The target is a SAM domain-containing protein from Clupeocephala, possibly a single domain of it, with the sequence: MADLEINPKNKKQRTQLDDTAPSGLPVDENHFLSGNPAHWSVEEVCQFISSLQGCEDLASQFLSQEIDGQALMLLKEEHLMSTMNIKLGPALKICASINSLKD

The starting binder is a nanobody of 117 residues: QVQLQESGGGLVEAGGSLRLSCLGSGLIDRFSIMGWFRQAPGKEREFVASIAKVEDTTNYADSVKGRFTISRDNAKNTVYLQMSSLKPEDTAVYYCAGLDYDRRTVWGQGTQVTVSS

Structure prediction before any mutation:
């Protein structure tokens, strides 16, 4: 996934539904979510959070707070902990996963 | 390891309906998202519909909105795709999929749907 480089190919769910290459993370493709994360709907963000190990129970909060892709890209640990009452561990994992989307 | 098995495919006339089923060999509640993809001959596999474990939130490709409905029955350990108003363009092999831990996708074997004009 270091290849979230400059290529727009990470947006082509249709062309990338089958694993593109075994050389990257072997199970790094989320075939259900593609395209620019900043354009995700609230429902797509909820699905993203649901896919994170250890954070599955938190996805309903993202749905209820109407966090879409633009809001997701702006979130920081302090928002998760103070406003959403998410514990530090999950908050750090969520932020790390969000940051990996920005690369 | 949970395996996914599709059923319910077949030949149907345009305008008709068909229900696909996807049965898990183990509990499907391990999947954060389940859904359906399809692949027509000579084309790439494309997303059709998904249903999340959290609050059963659904998502649909634009080409099937209003015609297809995804649902899950945990008691039967099955995900369904109800297809109505079928068009020849819906002809494809339909695959069930589940998103497992570490973003790994588990795929079924596929079931053929053929819509005749």
């Amino acid at each position: 996934m270091a290849d979230l480089e400059i290529n727009p190919k990470n947006k082509k769910q249709r062309t990338q539904l089958d694993d593109t290459a075994p050389s990257g993370l072997p199970v790094d493709e989320n075939h259900f979510l593609s395209g620019n994360p900043a354009h995700w709907s609230v429902e797509e963000v909820c699905q993203f959070i649901s896919s994170l190990q250890g954070c599955e129970d938190l996805a309903s909060q993202f749905l209820s707070q109407e966090i879409d892709g633009q809001a997701l890209m702006l979130l920081k640990e302090e928002h998760l902990m103070s406003t959403m009452n998410i514990k530090l561990g999950p908050a750090l994992k969520i932020c790390a996963s969000i940051n990996s989307l920005k690369d | 390891q949970v395996q996914l098995q599709e059923s319910g495919g077949g030949l149907v006339e345009a305008g008709g309906s068909l229900r696909l089923s996807c049965l898990g060999s183990g509990l499907i509640d391990r999947f954060s998202i389940m859904g359906w993809f399809r692949q027509a001959p000579g084309k790439e596999r494309e997303f059709v519909a998904s249903i999340a474990k959290v609050e059963d939130t659904t998502n649909y490709a634009d080409s099937v909105k209003g015609r297809f409905t995804i649902s899950r029955d945990n008691a039967k350990n099955t995900v369904y795709l109800q297809m109505s108003s079928l068009k020849p363009e819906d002809t494809a092999v339909y695959y069930c999929a589940g998103l497992d831990y570490d973003r790994r996708t588990v795929w079924g074997q596929g079931t053929q749907v053929t819509v005749s004009s």

The site combines helical target residues (E43, E44, C46, Q47, F48, S50, S51, E56, D57, A59 and S60) with loop residues (E29 to L33, L52 and Q53). Numbering is sequential along each chain, with no antibody scheme applied. All structures here are models, and every effect on binding is computed from them rather than measured. Each design is compared with the baseline, the best design so far, which is initially the starting nanobody, for which no reliable pose emerges.

When T57→I is introduced into CDR2, predicted binding improves. The binder now takes up a defined pose, with I57 resting against target C46 and hydrogen bonding through its backbone to target Q47. Isoleucine keeps the branching of threonine but replaces the hydroxyl with hydrocarbon, which plausibly suits the nonpolar cysteine side chain. This design becomes the baseline.

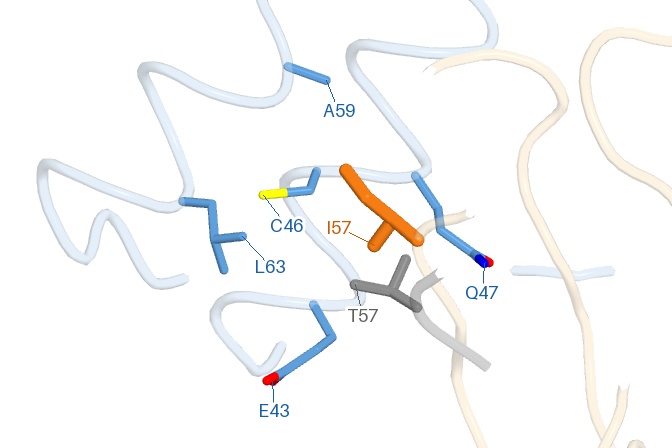
T57→I near target E43, C46 and Q47, with the old side chain in gray, the new one in orange and target residues in blue. These views use one predicted model apiece and draw its polar contacts as dashes; some don't hold up in repeat predictions, and the text doesn't count them.

K53→R, also in CDR2, leaves predicted binding about the same. The lysine has no stable partner on the target, whereas the arginine forms a salt bridge with target E56 as the pose shifts. An exposed ion pair must compete with water, which may explain the lack of a net gain. The baseline keeps K53.

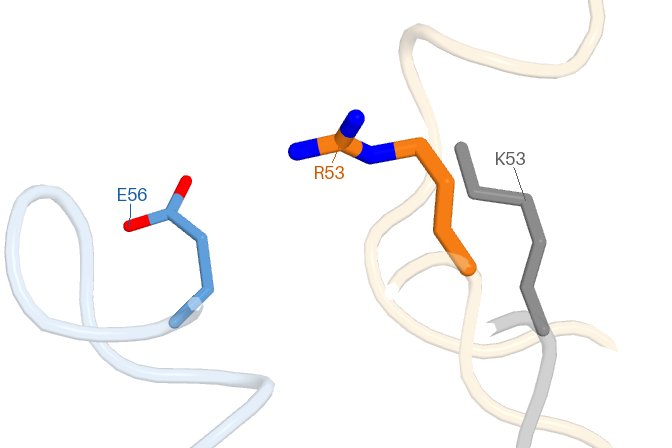
K53→R shown with target E56.

For L99→R in CDR3, the computed verdict is neutral. Like the leucine, the arginine lies against target N30 and F32, but it adds a salt bridge with target D28 and hydrogen bonds to the backbone of D28 and E29. In the shifted pose, binder R103 and T105 also engage this loop. The added polar contacts may only repay the cost of stripping water from them, and the mutation is not kept.

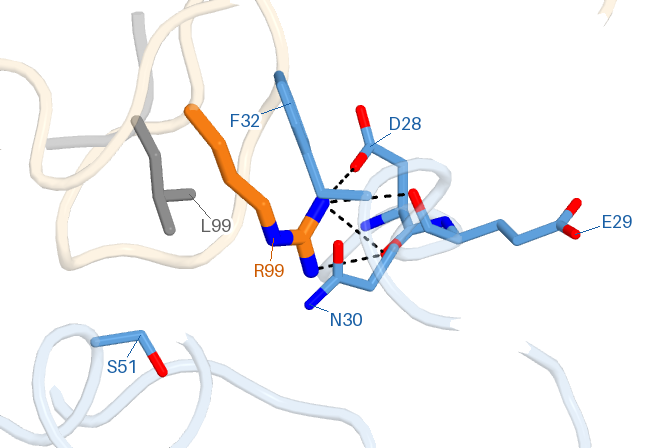
L99→R shown with target D28, E29, N30 and F32.

Incorporating G35→F in CDR1 is expected to reduce affinity sharply. The glycine only grazes target F32, and with phenylalanine in its place no credible pose is found. The absence of a side chain here probably leaves room for the target's ring, room that a second ring would fill. G35 stays.

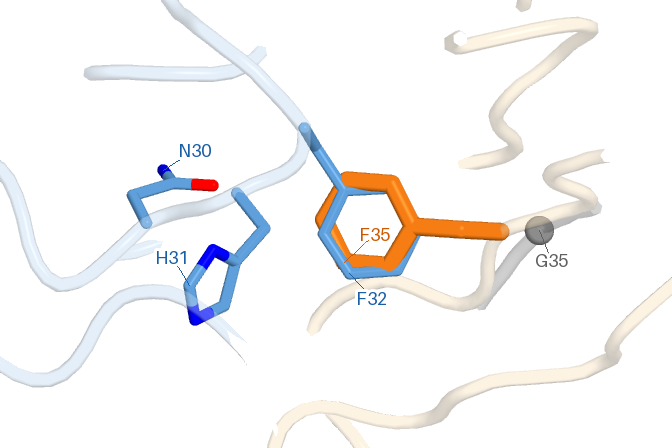
G35→F laid onto the earlier pose, beside target N30, H31 and F32.

With T105→V introduced into CDR3, modelled binding is essentially unchanged. The threonine contacts target H31, while the similarly shaped valine contacts target F32 in a shifted pose. Binder R103 gains a hydrogen bond to target S51, but binder W107 loses its hold on H31. These exchanges appear to cancel, and the baseline stands.

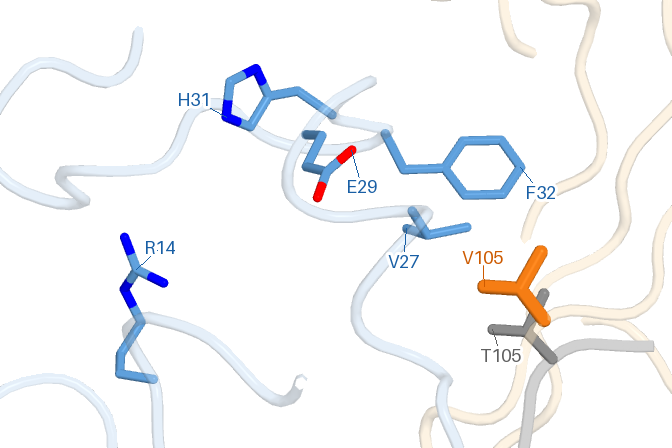
T105→V shown with target E29, H31 and F32.

I51→H in CDR2 weakens predicted binding. The isoleucine makes only marginal contact with target Q47, the histidine makes none that persists, and the pose moves. So small a loss hardly explains the result. This position usually faces the nanobody core, where a polar ring could disturb the support of CDR2. I51 is retained.

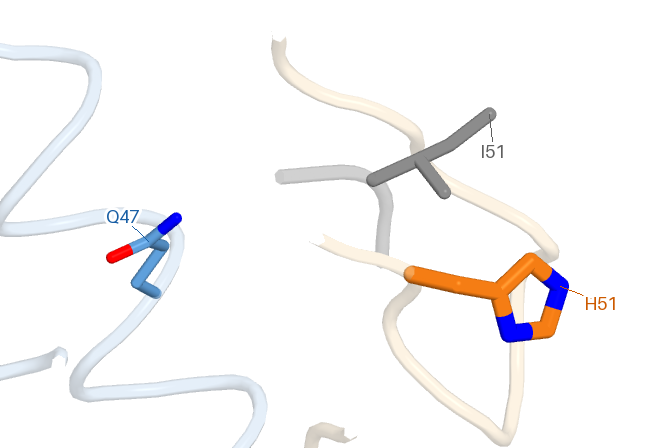
I51→H shown with target Q47.

The prediction for A97→L in CDR3 is unfavorable. Alanine just reaches target F32, whereas leucine presses against both H31 and F32. The pose shifts, however, and binder Y101 loses its hydrogen bond to target E56. The extra bulk seems to gain local contact at the expense of the fit elsewhere, so A97 remains.

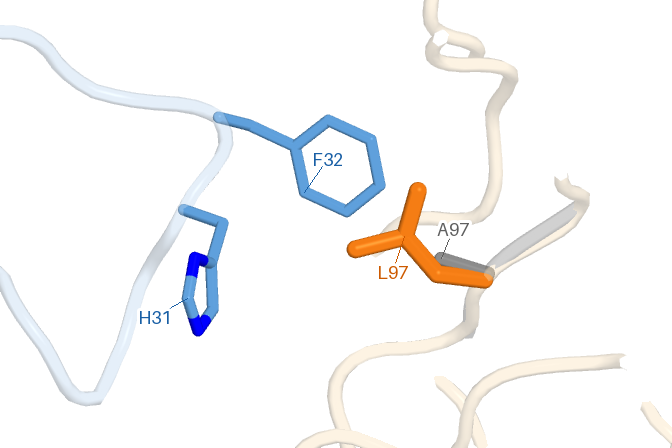
A97→L shown with target H31 and F32.

Incorporating G98→D in CDR3 is predicted to cause a large loss of affinity. This glycine also lies at the edge of target F32, and the aspartate variant has no dependable pose. A carboxylate is a poor neighbor for an aromatic face, and any side chain might crowd the ring or restrict the CDR3 backbone. The mutation is discarded.

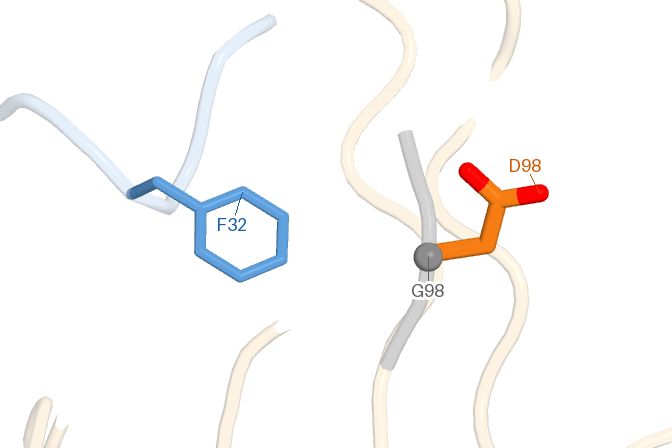
G98→D laid onto the earlier pose, beside target F32.

When S32→H is introduced into CDR1, computed binding weakens. The binder's serine lightly touches target S50 and S51, while the histidine leaves the complex without a settled pose. An imidazole may be too large to sit this close to the target helix. The baseline is unchanged.

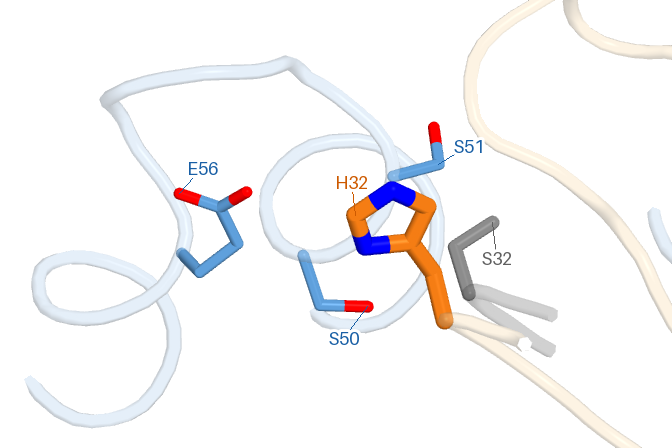
S32→H shown with target S50, S51 and E56.

R103→L in CDR3 has little effect on predicted binding. The arginine only brushes target E29, and in the shifted pose the leucine forms a backbone-to-backbone hydrogen bond with target N30. That bond needs no particular side chain, and the positive charge appears dispensable. R103 stays in the baseline.

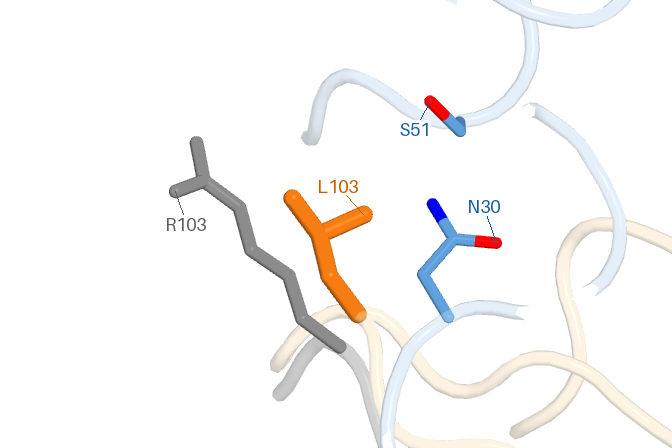
R103→L, with the old binder laid onto the new pose, near target N30 and S51.

For R30→S in CDR1, the modelled verdict is neutral. The pose shifts, but neither residue makes lasting contact with the target, as would be expected of a position outside the interface. The mutation is not carried forward.

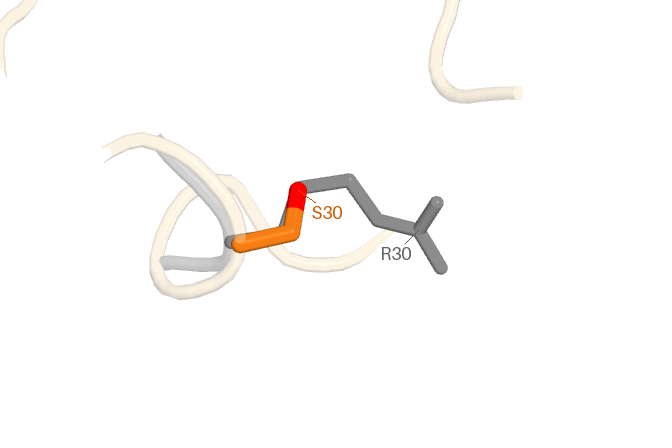
R30→S, with no target residue close enough to be drawn.

Incorporating S32→P in CDR1 is expected to boost affinity. Where the serine merely skims target S50 and S51, the proline settles against S51, and binder N59 gains contact with target Q47. Proline is more compact than the histidine tried earlier, and its ring offers a nonpolar surface while restraining the backbone, which may hold CDR1 in a suitable shape. The baseline now carries I57 and P32.

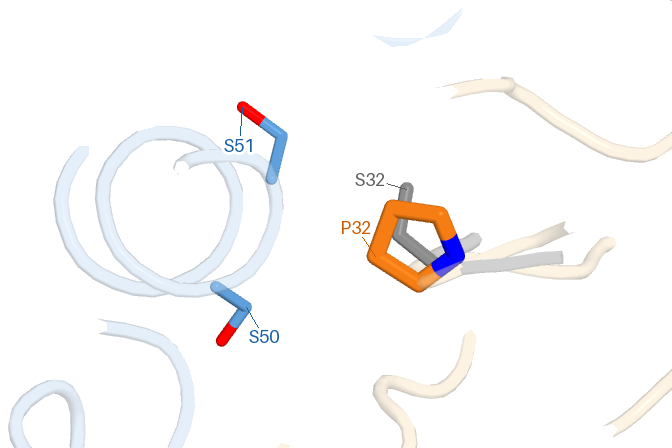
S32→P shown with target S50 and S51.

When I33→Q is introduced into CDR1, predicted binding is greatly weakened. The isoleucine lies against target F32, Q47 and S51. Glutamine keeps F32 and Q47 and adds hydrogen bonds to target S50 and the Q47 backbone, while binder N59 also bonds to Q47. Binder Y101, however, loses its packing against target S51 and L52. The new bonds apparently cannot offset this loss and the placement of a polar amide beside F32, so the mutation is dropped.

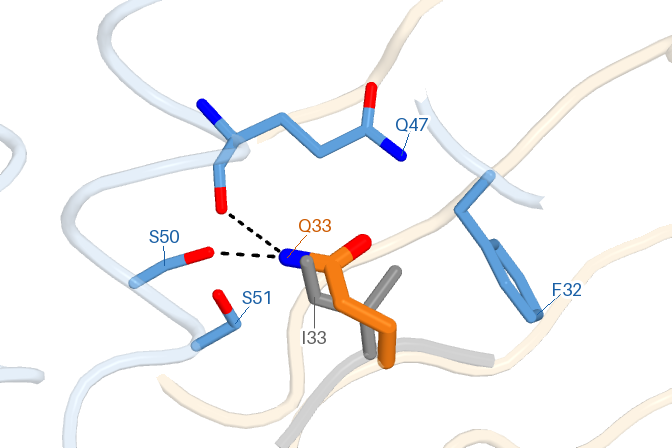
I33→Q shown with target F32, Q47, S50 and S51.

I57→Q in CDR2 severely weakens modelled binding. In this baseline the isoleucine contacts target C46 and S60 and keeps its backbone hydrogen bond to target Q47. Glutamine gives these up and touches only target E43, and binder N59 separates from E43 and Q47. Taken with the original threonine, this suggests that the surface around C46 needs a nonpolar partner. I57 is retained.

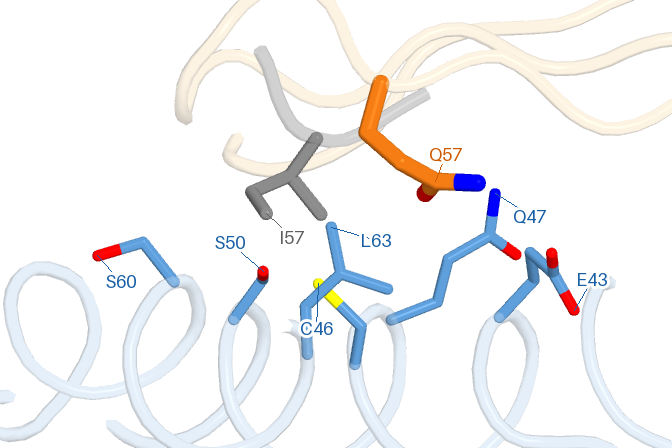
I57→Q shown with target E43, C46, Q47 and S60.

The computed verdict on I33→L in CDR1 is favorable. Leucine preserves the packing against target F32 and Q47, though not S51, and the backbone of binder S50 gains a hydrogen bond to Q47. Binder N59 loses its contacts with target E43 and Q47, which therefore seem inessential. Unlike glutamine, leucine keeps the position hydrophobic, and its different branching may let CDR2 sit better against the helix. L33 joins the baseline.

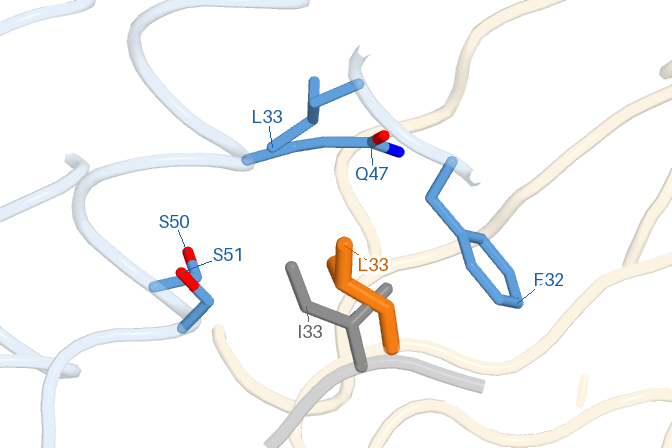
I33→L shown with target F32, Q47, S50 and S51.

Incorporating R103→Y in CDR3 is not expected to alter affinity appreciably. By this stage the arginine hydrogen bonds to target S51, and tyrosine keeps such a bond while packing against target Q13, N30 and S51. Binder W107 gains contact with target P26, but binder E55 loses its hydrogen bond to target S60. The gains and losses seem to balance, and R103 is kept.

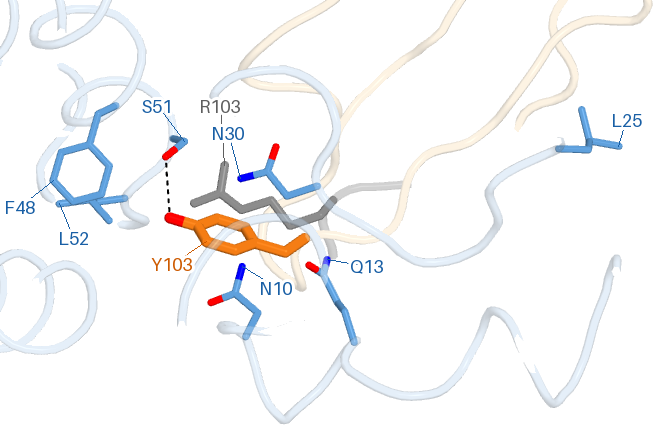
R103→Y shown with target Q13, N30 and S51.

The best design overall thus combines T57→I, S32→P and I33→L. It is predicted to bind far better than the starting nanobody, although its modelled interface is only moderately certain. Its sequence is: QVQLQESGGGLVEAGGSLRLSCLGSGLIDRFPLMGWFRQAPGKEREFVASIAKVEDITNYADSVKGRFTISRDNAKNTVYLQMSSLKPEDTAVYYCAGLDYDRRTVWGQGTQVTVSS

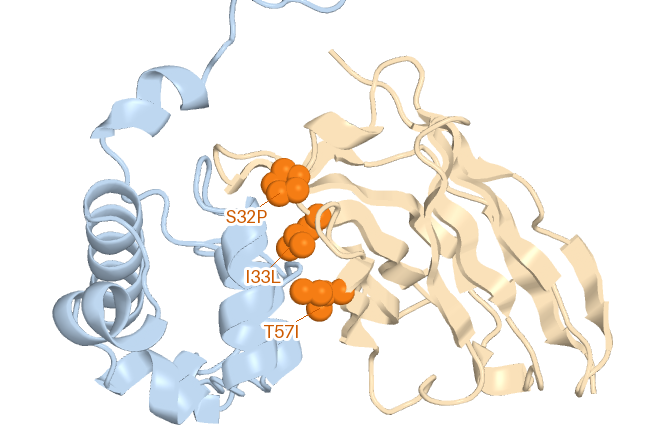
The final complex, with the target in pale blue, the binder in pale orange and the side chains that differ from the start as orange spheres.

The predictions favor a binder that encloses target F32 while fitting closely along the helix bearing C46, Q47 and S51. Binder L33, F37, S50, A97 and L99 surround F32 with mostly nonpolar surface. Position 33 does best with leucine, position 57 needs a hydrophobic side chain against target C46, and position 32 favors a compact proline against target S51. Target Q47 takes hydrogen bonds from binder S50 and the backbone of I57. Binder Y101 spans target S51 to Q53 and bonds to E56, with V54 and E55 contacting target E56 and S60 alongside it. Of these three only the contacts are known, since none was mutated.

The models argue against bulk or charge at binder G35, A97 and G98 next to target F32, against histidine at positions 32 and 51, and against glutamine at 33 and 57. Positions 30, 53, 99, 103 and 105 tolerate the substitutions tried, but new salt bridges and hydrogen bonds there bring no predicted gain. For this target, the computed preference is for nonpolar side chains of the right size and shape at the center of the interface.